# Editing a nanobody against a DNA ligase BRCT domain

The target was the BRCT domain of DNA ligase from Gluconobacter oxydans.

Target sequence: PSEGHLSGKVIVFTGTLTTMSRPEAKAIAERLGAQVTDSVSKKTSLVVLGEKAGSKAKKAAELGIETVDESGWRVLAGL

Starting nanobody, numbered sequentially rather than by an antibody scheme: DVQLVESGGGLVQPGGSLRLSCAASESSFSGDDLAWYRQGPGEQRELVAVIYVDGKPLYADSVKGRFTISRDNAKNMVYLLMSNLRPEDTAVYYCNRLFRGPWGQGTQVTVSS

Backbone model:
């Protein structure tokens, strides 16, 4: 995918990813123009749920923030 | 808020094809990235395809080469052409703006021999 396709998006990763490390996922997201943060807020565009995702998944649901699993992240990243 | 209406689902044999449509009734899709999702029985909703504002499509590995997402901004429509359908494609299919709710009712696709 083109650089900048995720420009203006704020992404939170939580849980354990199986096809990449969280630092790798962060680097990819930033290359595509996203901001990666550690906590879920109303500014958050997307929460990527790895295995054993915890309180951040609950917070996303409470705030109505969209979530995807790792396969959905791979779609967005063009992998 | 935008109402989203999915249509075009149905019962089809393996190897068959369907074209799903999604319309917004109140406002334009033209400034938005758009997506199709699906949810099988007892499963979580999964992202299947994305089409960005610039027209670039991306697909889940499970559907690459079989599904084609497209958009017609003049008609305020997004489509999903599904070919070579398999039983595991059976699901309710939903369209939406990427990263946003709300969700429509979806359209049921059933692939059965």
């Amino acid at each position: 995918p083109s650089e900048g396709h995720l420009s203006g998006k704020v992404i939170v990763f939580t849980g354990t990813l199986t096809t990449m490390s969280r630092p790798e996922a962060k680097a990819i997201a930033e290359r595509l123009g996203a901001q990666v943060t550690d906590s879920v807020s109303k500014k958050t565009s997307l929460v990527v749920l790895g295995e054993k995702a915890g309180s951040k998944a609950k917070k996303a649901a409470e705030l109505g923030i969209e979530t995807v699993d790792e396969s959905g992240w791979r779609v967005l990243a063009g992998l | 808020d935008v109402q989203l209406v999915e249509s075009g689902g149905g019962l089809v044999q393996p190897g068959g094809s369907l074209r799903l449509s999604c319309a917004a009734s109140e406002s334009s899709f033209s400034g938005d990235d758009l997506a199709w999702y699906r949810q099988g029985p007892g499963e979580q909703r999964e992202l299947v395809a994305v089409i960005y504002v610039d027209g670039k499509p991306l697909y889940a590995d499970s559907v690459k080469g079989r599904f084609t997402i497209s958009r017609d901004n003049a008609k305020n429509m997004v489509y999903l052409l599904m070919s070579n359908l398999r039983p595991e494609d059976t699901a309710v299919y939903y369209c939406n703006r990427l990263f946003r709710g709300p969700w429509g009712q979806g359209t049921q696709v059933t692939v059965s021999s």

All structures and outcomes here were computed predictions, untested by experiment.

## The CDR2 and CDR3 contacts

Relative to the starting design, Y59E in CDR2 made the nanobody a poorer predicted binder. Tyr59 had only grazed the target's Val75, yet with glutamate the complex had no reliable placement. A charge beside that nonpolar helix residue may have been unfavorable. The starting design remained the current lead.

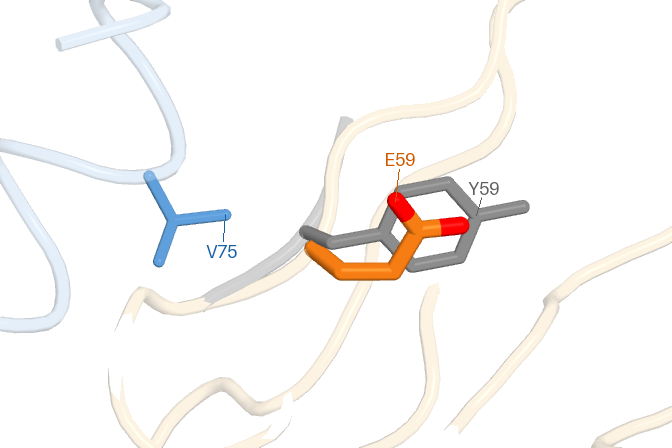
Y59E beside target Val75, with the old side chain gray, the new one orange and target residues blue. The close-ups each come from a single predicted structure, whose polar contacts are dashed; the text goes by what most predictions agree on, which may be fewer bonds.

Predicted affinity for the variant combining D33E, L58I and F99R went down sharply. The binder's Asp33 had brushed target His5 and Lys9, while Leu58 had rested on target Pro1, Val75, Leu76 and Gly78. In CDR3, Phe99 had lain against target Lys9, Leu46 and Leu76, its backbone hydrogen-bonded to Glu66. The variant's position was uncertain, and no single edit could be blamed.

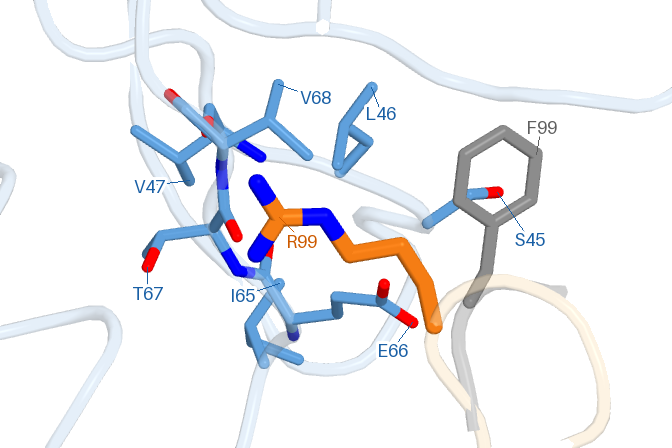
F99R laid onto the earlier pose, near target Ser45, Leu46 and Glu66.

F99Q alone, compared with the current lead, was predicted to reduce affinity greatly. No dependable binding geometry remained. Glutamine could in principle make the same backbone hydrogen bond, so the likelier loss was the ring covering the target's Leu46 and Leu76.

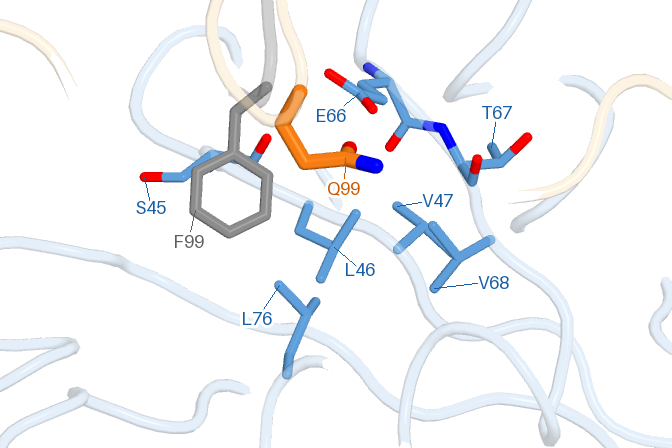
F99Q laid onto the earlier pose, near target Leu46, Glu66 and Leu76.

Together, L58P, F99E and R100S seemed to hurt modelled binding badly. They replaced the binder's nonpolar Leu58 and Phe99 along with Arg100, which had skimmed target Glu66, and left no trustworthy complex. Proline's backbone restriction and the new negative charge were both plausible causes.

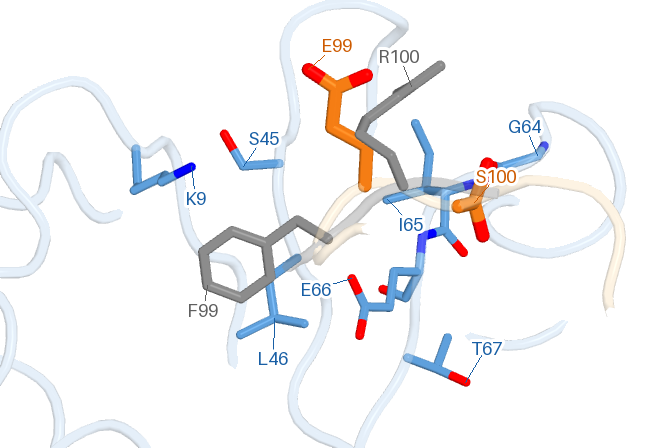
F99E and R100S with target Lys9, Leu46 and Glu66.

Relative to the current lead, R100Q gave an equivalent predicted binder and was not kept. Gln100 lost arginine's faint contact with target Glu66, while the framework's Lys64 gained a hydrogen bond to the backbone of target Leu79. Despite their opposite charges, arginine and Glu66 apparently formed no essential pair.

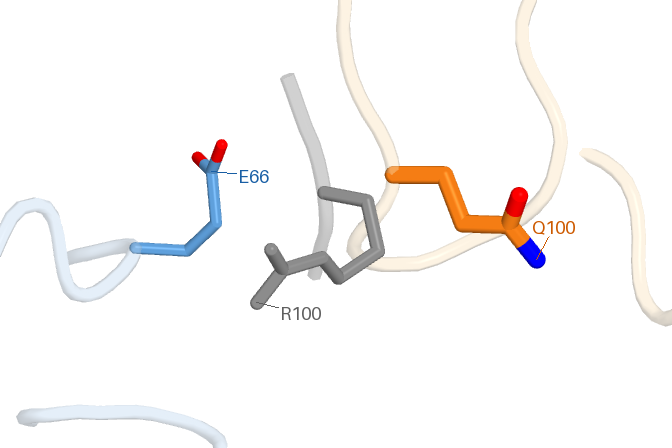
R100Q beside target Glu66.

Predicted affinity for the F99E variant fell steeply. This edit alone was enough to unsettle the complex. It probably put a carboxylate, which is costly to strip of water, against the target's leucines and close to its acidic Glu66.

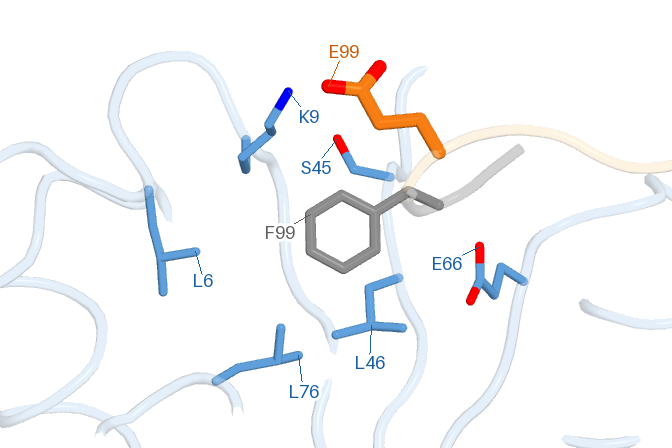
F99E laid onto the earlier pose, near target Lys9, Leu46, Glu66 and Leu76.

D54Q, compared with the current lead, was predicted to preserve affinity and was not carried forward. In CDR2, Asp54 had hydrogen-bonded to target His5, whereas the longer Gln54 only brushed target Ser2 and His5. That bond therefore looked dispensable.

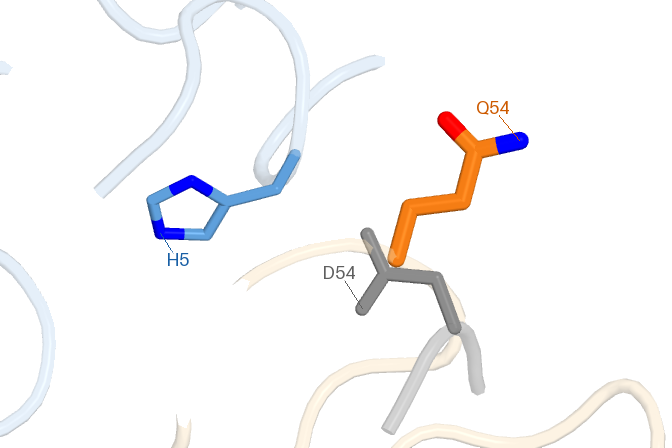
D54Q beside target His5.

## Along CDR3

The combination of D54N, L98W and R100Y appeared to damage predicted binding severely. The binder's Leu98 had sat against target Leu76, and the variant could not be placed with confidence. Tryptophan may have been too bulky there, although it was never tested alone.

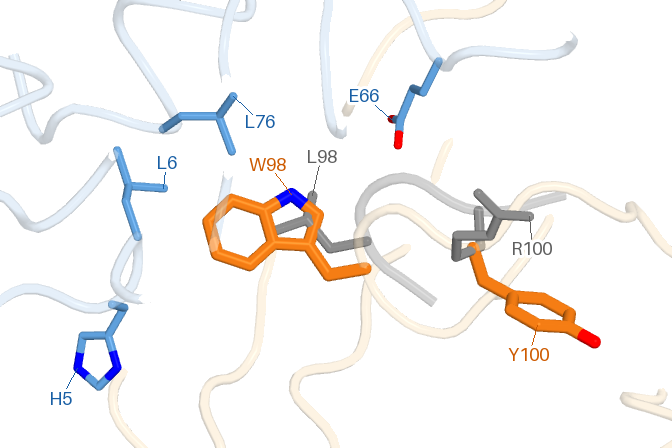
L98W and R100Y with target His5, Leu6, Glu66 and Leu76.

Relative to the current lead, R97H made the nanobody a much poorer predicted binder. Arg97 had no lasting contact with the target, so contacts did not explain why the pose became uncertain. It may have helped shape CDR3.

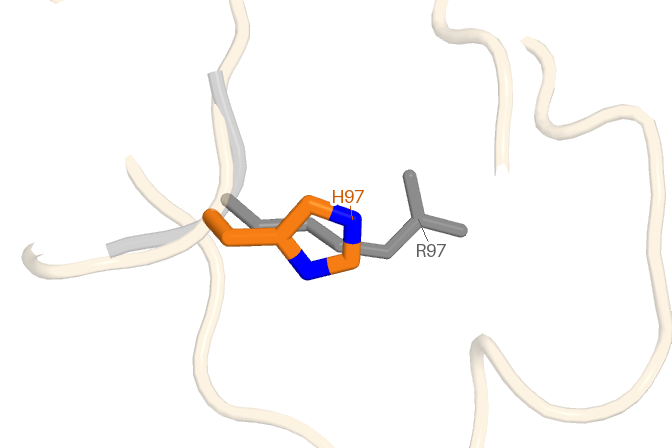
R97H, with no target residue close enough to be drawn.

Predicted affinity for the L58Y, Y59I and F99M variant dropped a long way. No convincing pose remained, even though all the replacements could offer nonpolar surface. Shape may have mattered against the target's Leu46, Val75 and Leu76, but the edits' effects could not be separated.

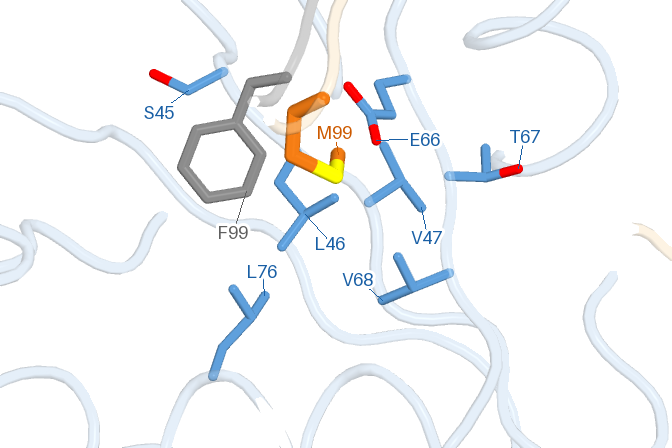
F99M laid onto the earlier pose, near target Leu46, Glu66 and Leu76.

G101V, compared with the current lead, was predicted to enhance affinity greatly. The binder's Gly101 had made no regular target contact, but Val101 settled against target Gly64, and the neighboring Phe99 also reached target Leu6. Valine probably filled space beside a target loop, and its branched side chain may have stiffened CDR3. This variant became the current lead.

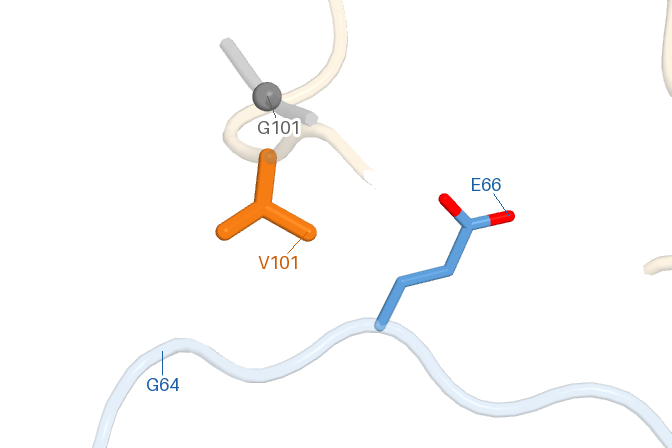
G101V beside target Gly64 and Glu66.

## CDR1, CDR2 and the target's N-terminal end

The K56R edit seemed to hurt predicted binding greatly. The binder's Lys56 had leaned on target His5, and with arginine the complex had no well-defined arrangement. The charge was unchanged, and the contacts offered no clear reason for so large a loss.

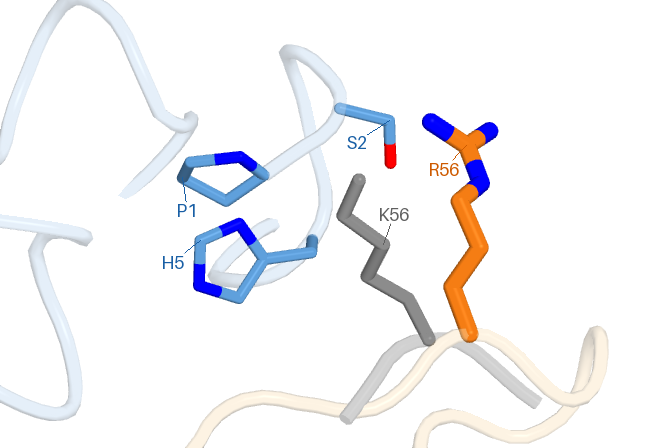
K56R with target Pro1, Ser2 and His5.

Relative to the current lead, D32Y, Y52L and P57T together made a poorer predicted binder. Positions 32 and 57 had no stable target contact before or after. Leu52 still met target His5 but lacked tyrosine's hydrogen bond to the backbone of target Leu76. The binder also lost Asp54's bond and Lys56's contact with His5. Its Leu58 shifted from target Gly78 toward Leu76, and its Lys64 bonded to the backbone of target Leu79. Which change mattered was unclear.

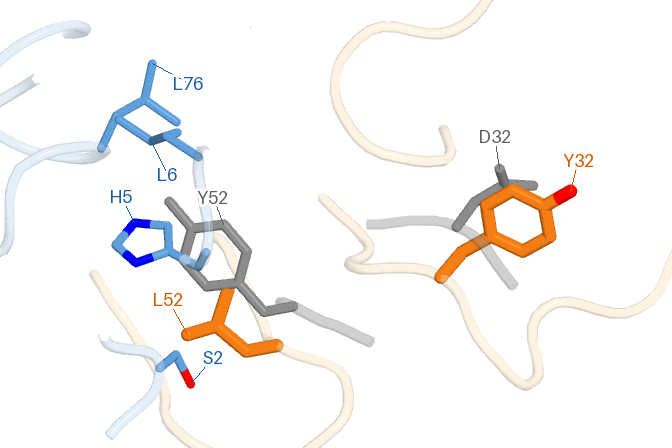
Y52L and D32Y with target Ser2, His5, Leu6 and Leu76.

Predicted affinity for the D54S, L98V and F99P variant went far down. The binder gave up the ring that had met target Leu6, Lys9, Leu46 and Leu76, and its placement became unreliable. Proline may also have distorted CDR3, and the shorter Val98 may have fallen short of Leu76.

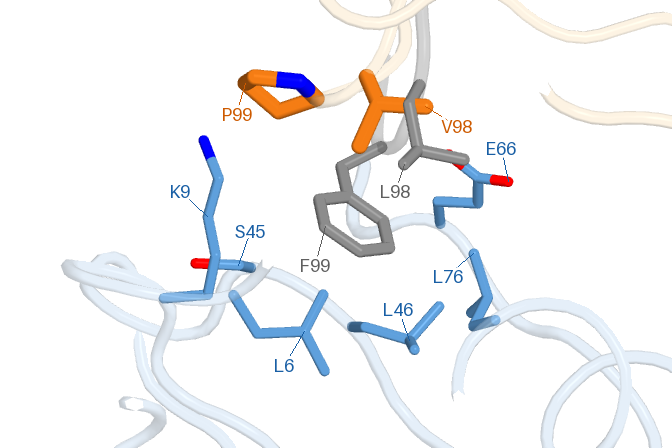
F99P and L98V laid onto the earlier pose, near target Leu6, Lys9, Leu46 and Leu76.

D32Y alone, compared with the current lead, was predicted to reduce affinity greatly. Neither side chain at this CDR1 position engaged the target consistently, so contacts did not explain it. The loss was larger than when Y52L and P57T had accompanied it, suggesting that context mattered.

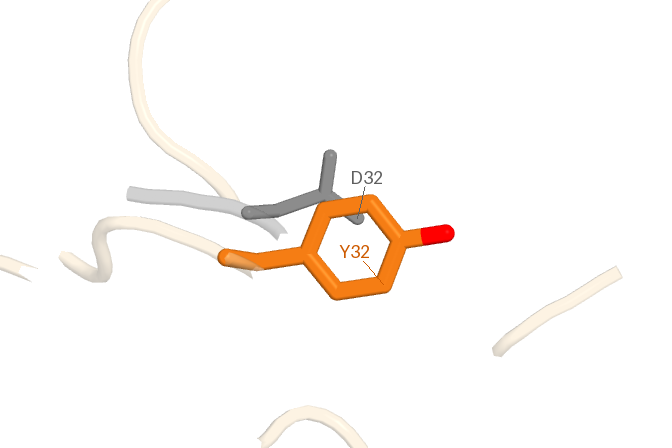
D32Y, with no target residue close enough to be drawn.

Combining Y52L, K56R and R100S seemed to do nothing to predicted affinity, and the current lead stayed. Leu52 kept contact with target His5, Arg56 lay against target Pro1 and bonded to its backbone, and Ser100's backbone bonded to target Glu66. These new contacts may have offset the lost hydrogen bonds from binder positions 52 and 54 and Leu58's lost contact with target Gly78. Arg56, costly alone, was tolerated in this company.

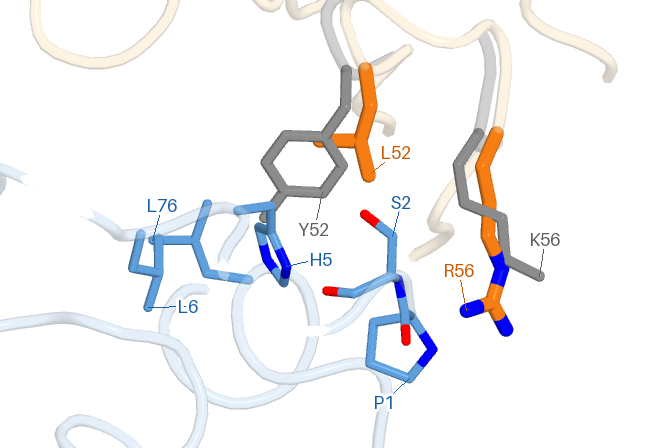
Y52L and K56R with target Pro1, His5 and Leu76.

## Facing the target's helix and strand

Relative to the current lead, V50D made a far poorer predicted binder. Val50 in CDR2 had made only glancing contact with target Val75, but aspartate left no credible pose. As with Y59E, a negative charge near this nonpolar patch was a plausible cause.

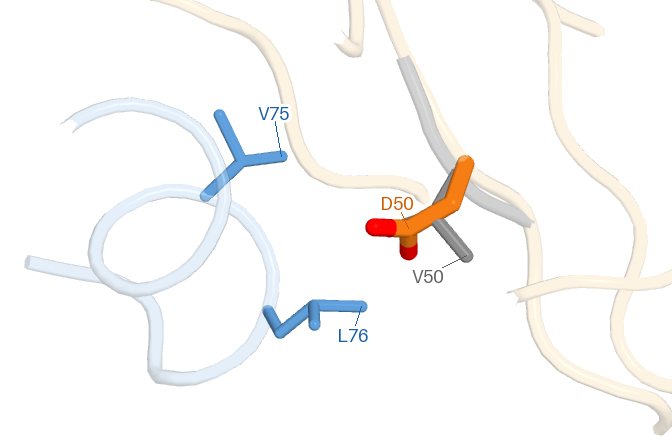
V50D laid onto the earlier pose, near target Val75 and Leu76.

Predicted affinity for the L34W, Y52L and F99Y variant went up, making it the current lead. Trp34, like the leucine before it, had no persistent target contact. Tyr99 kept target Lys9 and Leu46 and traded Leu6 and Leu76 for Ser45, a more polar neighbor that might suit a hydroxyl-bearing ring. Leu52 stayed on target His5 without the bond to Leu76. The binder again lost Asp54's bond and Lys56's contact with His5, and its Leu58 moved from target Gly78 toward Leu76. No single edit could take the credit.

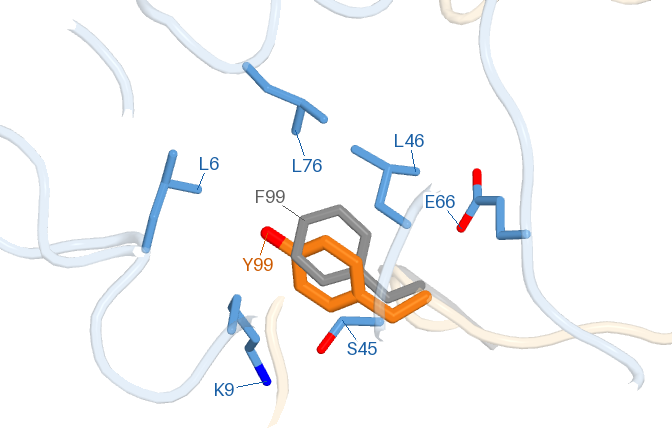
F99Y with target Leu6, Lys9, Ser45, Leu46 and Leu76.

R100Y, compared with the current lead, was predicted to enhance affinity and was kept. Tyr100 only skimmed target Glu66, just as arginine had, so the contacts left the gain unexplained.

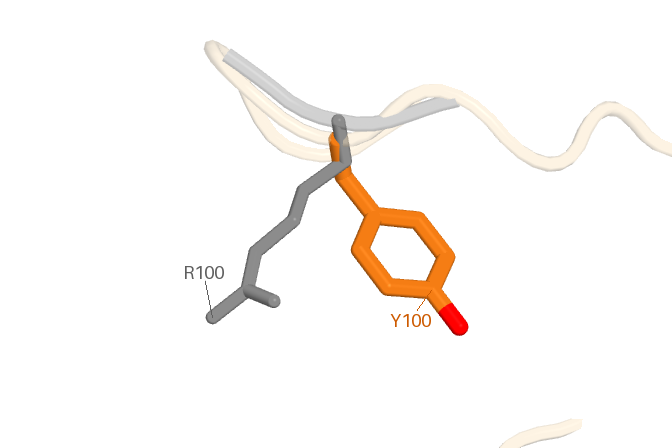
R100Y, with no target residue close enough to be drawn.

## The whole interface

The best design carried L34W, Y52L, F99Y, R100Y and G101V. It was predicted to bind far better than the starting nanobody, with a confidently modelled interface.

Final sequence: DVQLVESGGGLVQPGGSLRLSCAASESSFSGDDWAWYRQGPGEQRELVAVILVDGKPLYADSVKGRFTISRDNAKNMVYLLMSNLRPEDTAVYYCNRLYYVPWGQGTQVTVSS

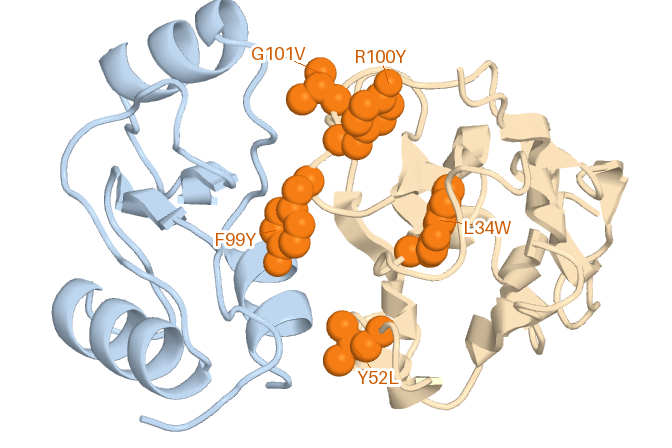
The final complex, with the target pale blue, the binder pale orange and side chains that differ from the start as orange spheres.

The predictions favored nonpolar cover for the target's helix around Val75 and Leu76, supplied by the binder's Leu47, Leu58 and Leu98. In CDR3 they favored an aromatic ring at 99 against target Lys9 and Leu46, tyrosine at 100, and a compact, branched valine at 101, which finally lay along target Gly64, Ile65 and Glu66. Hydrogen bonds tied the binder's Tyr37 and the backbone of Tyr99 to target Glu66, and the binder's Lys64 to the backbone of target Leu79. Leucine at 52 sufficed against target His5, and the hydrogen bonds from positions 52 and 54 appeared optional.

The predictions argued against nonaromatic residues at binder position 99 and acidic ones at 50 or 59. Every variant altering Leu58 or Leu98 also fared badly, though always alongside other edits. D32Y, K56R and R97H were each costly alone, so even conservative edits and positions without target contacts called for care.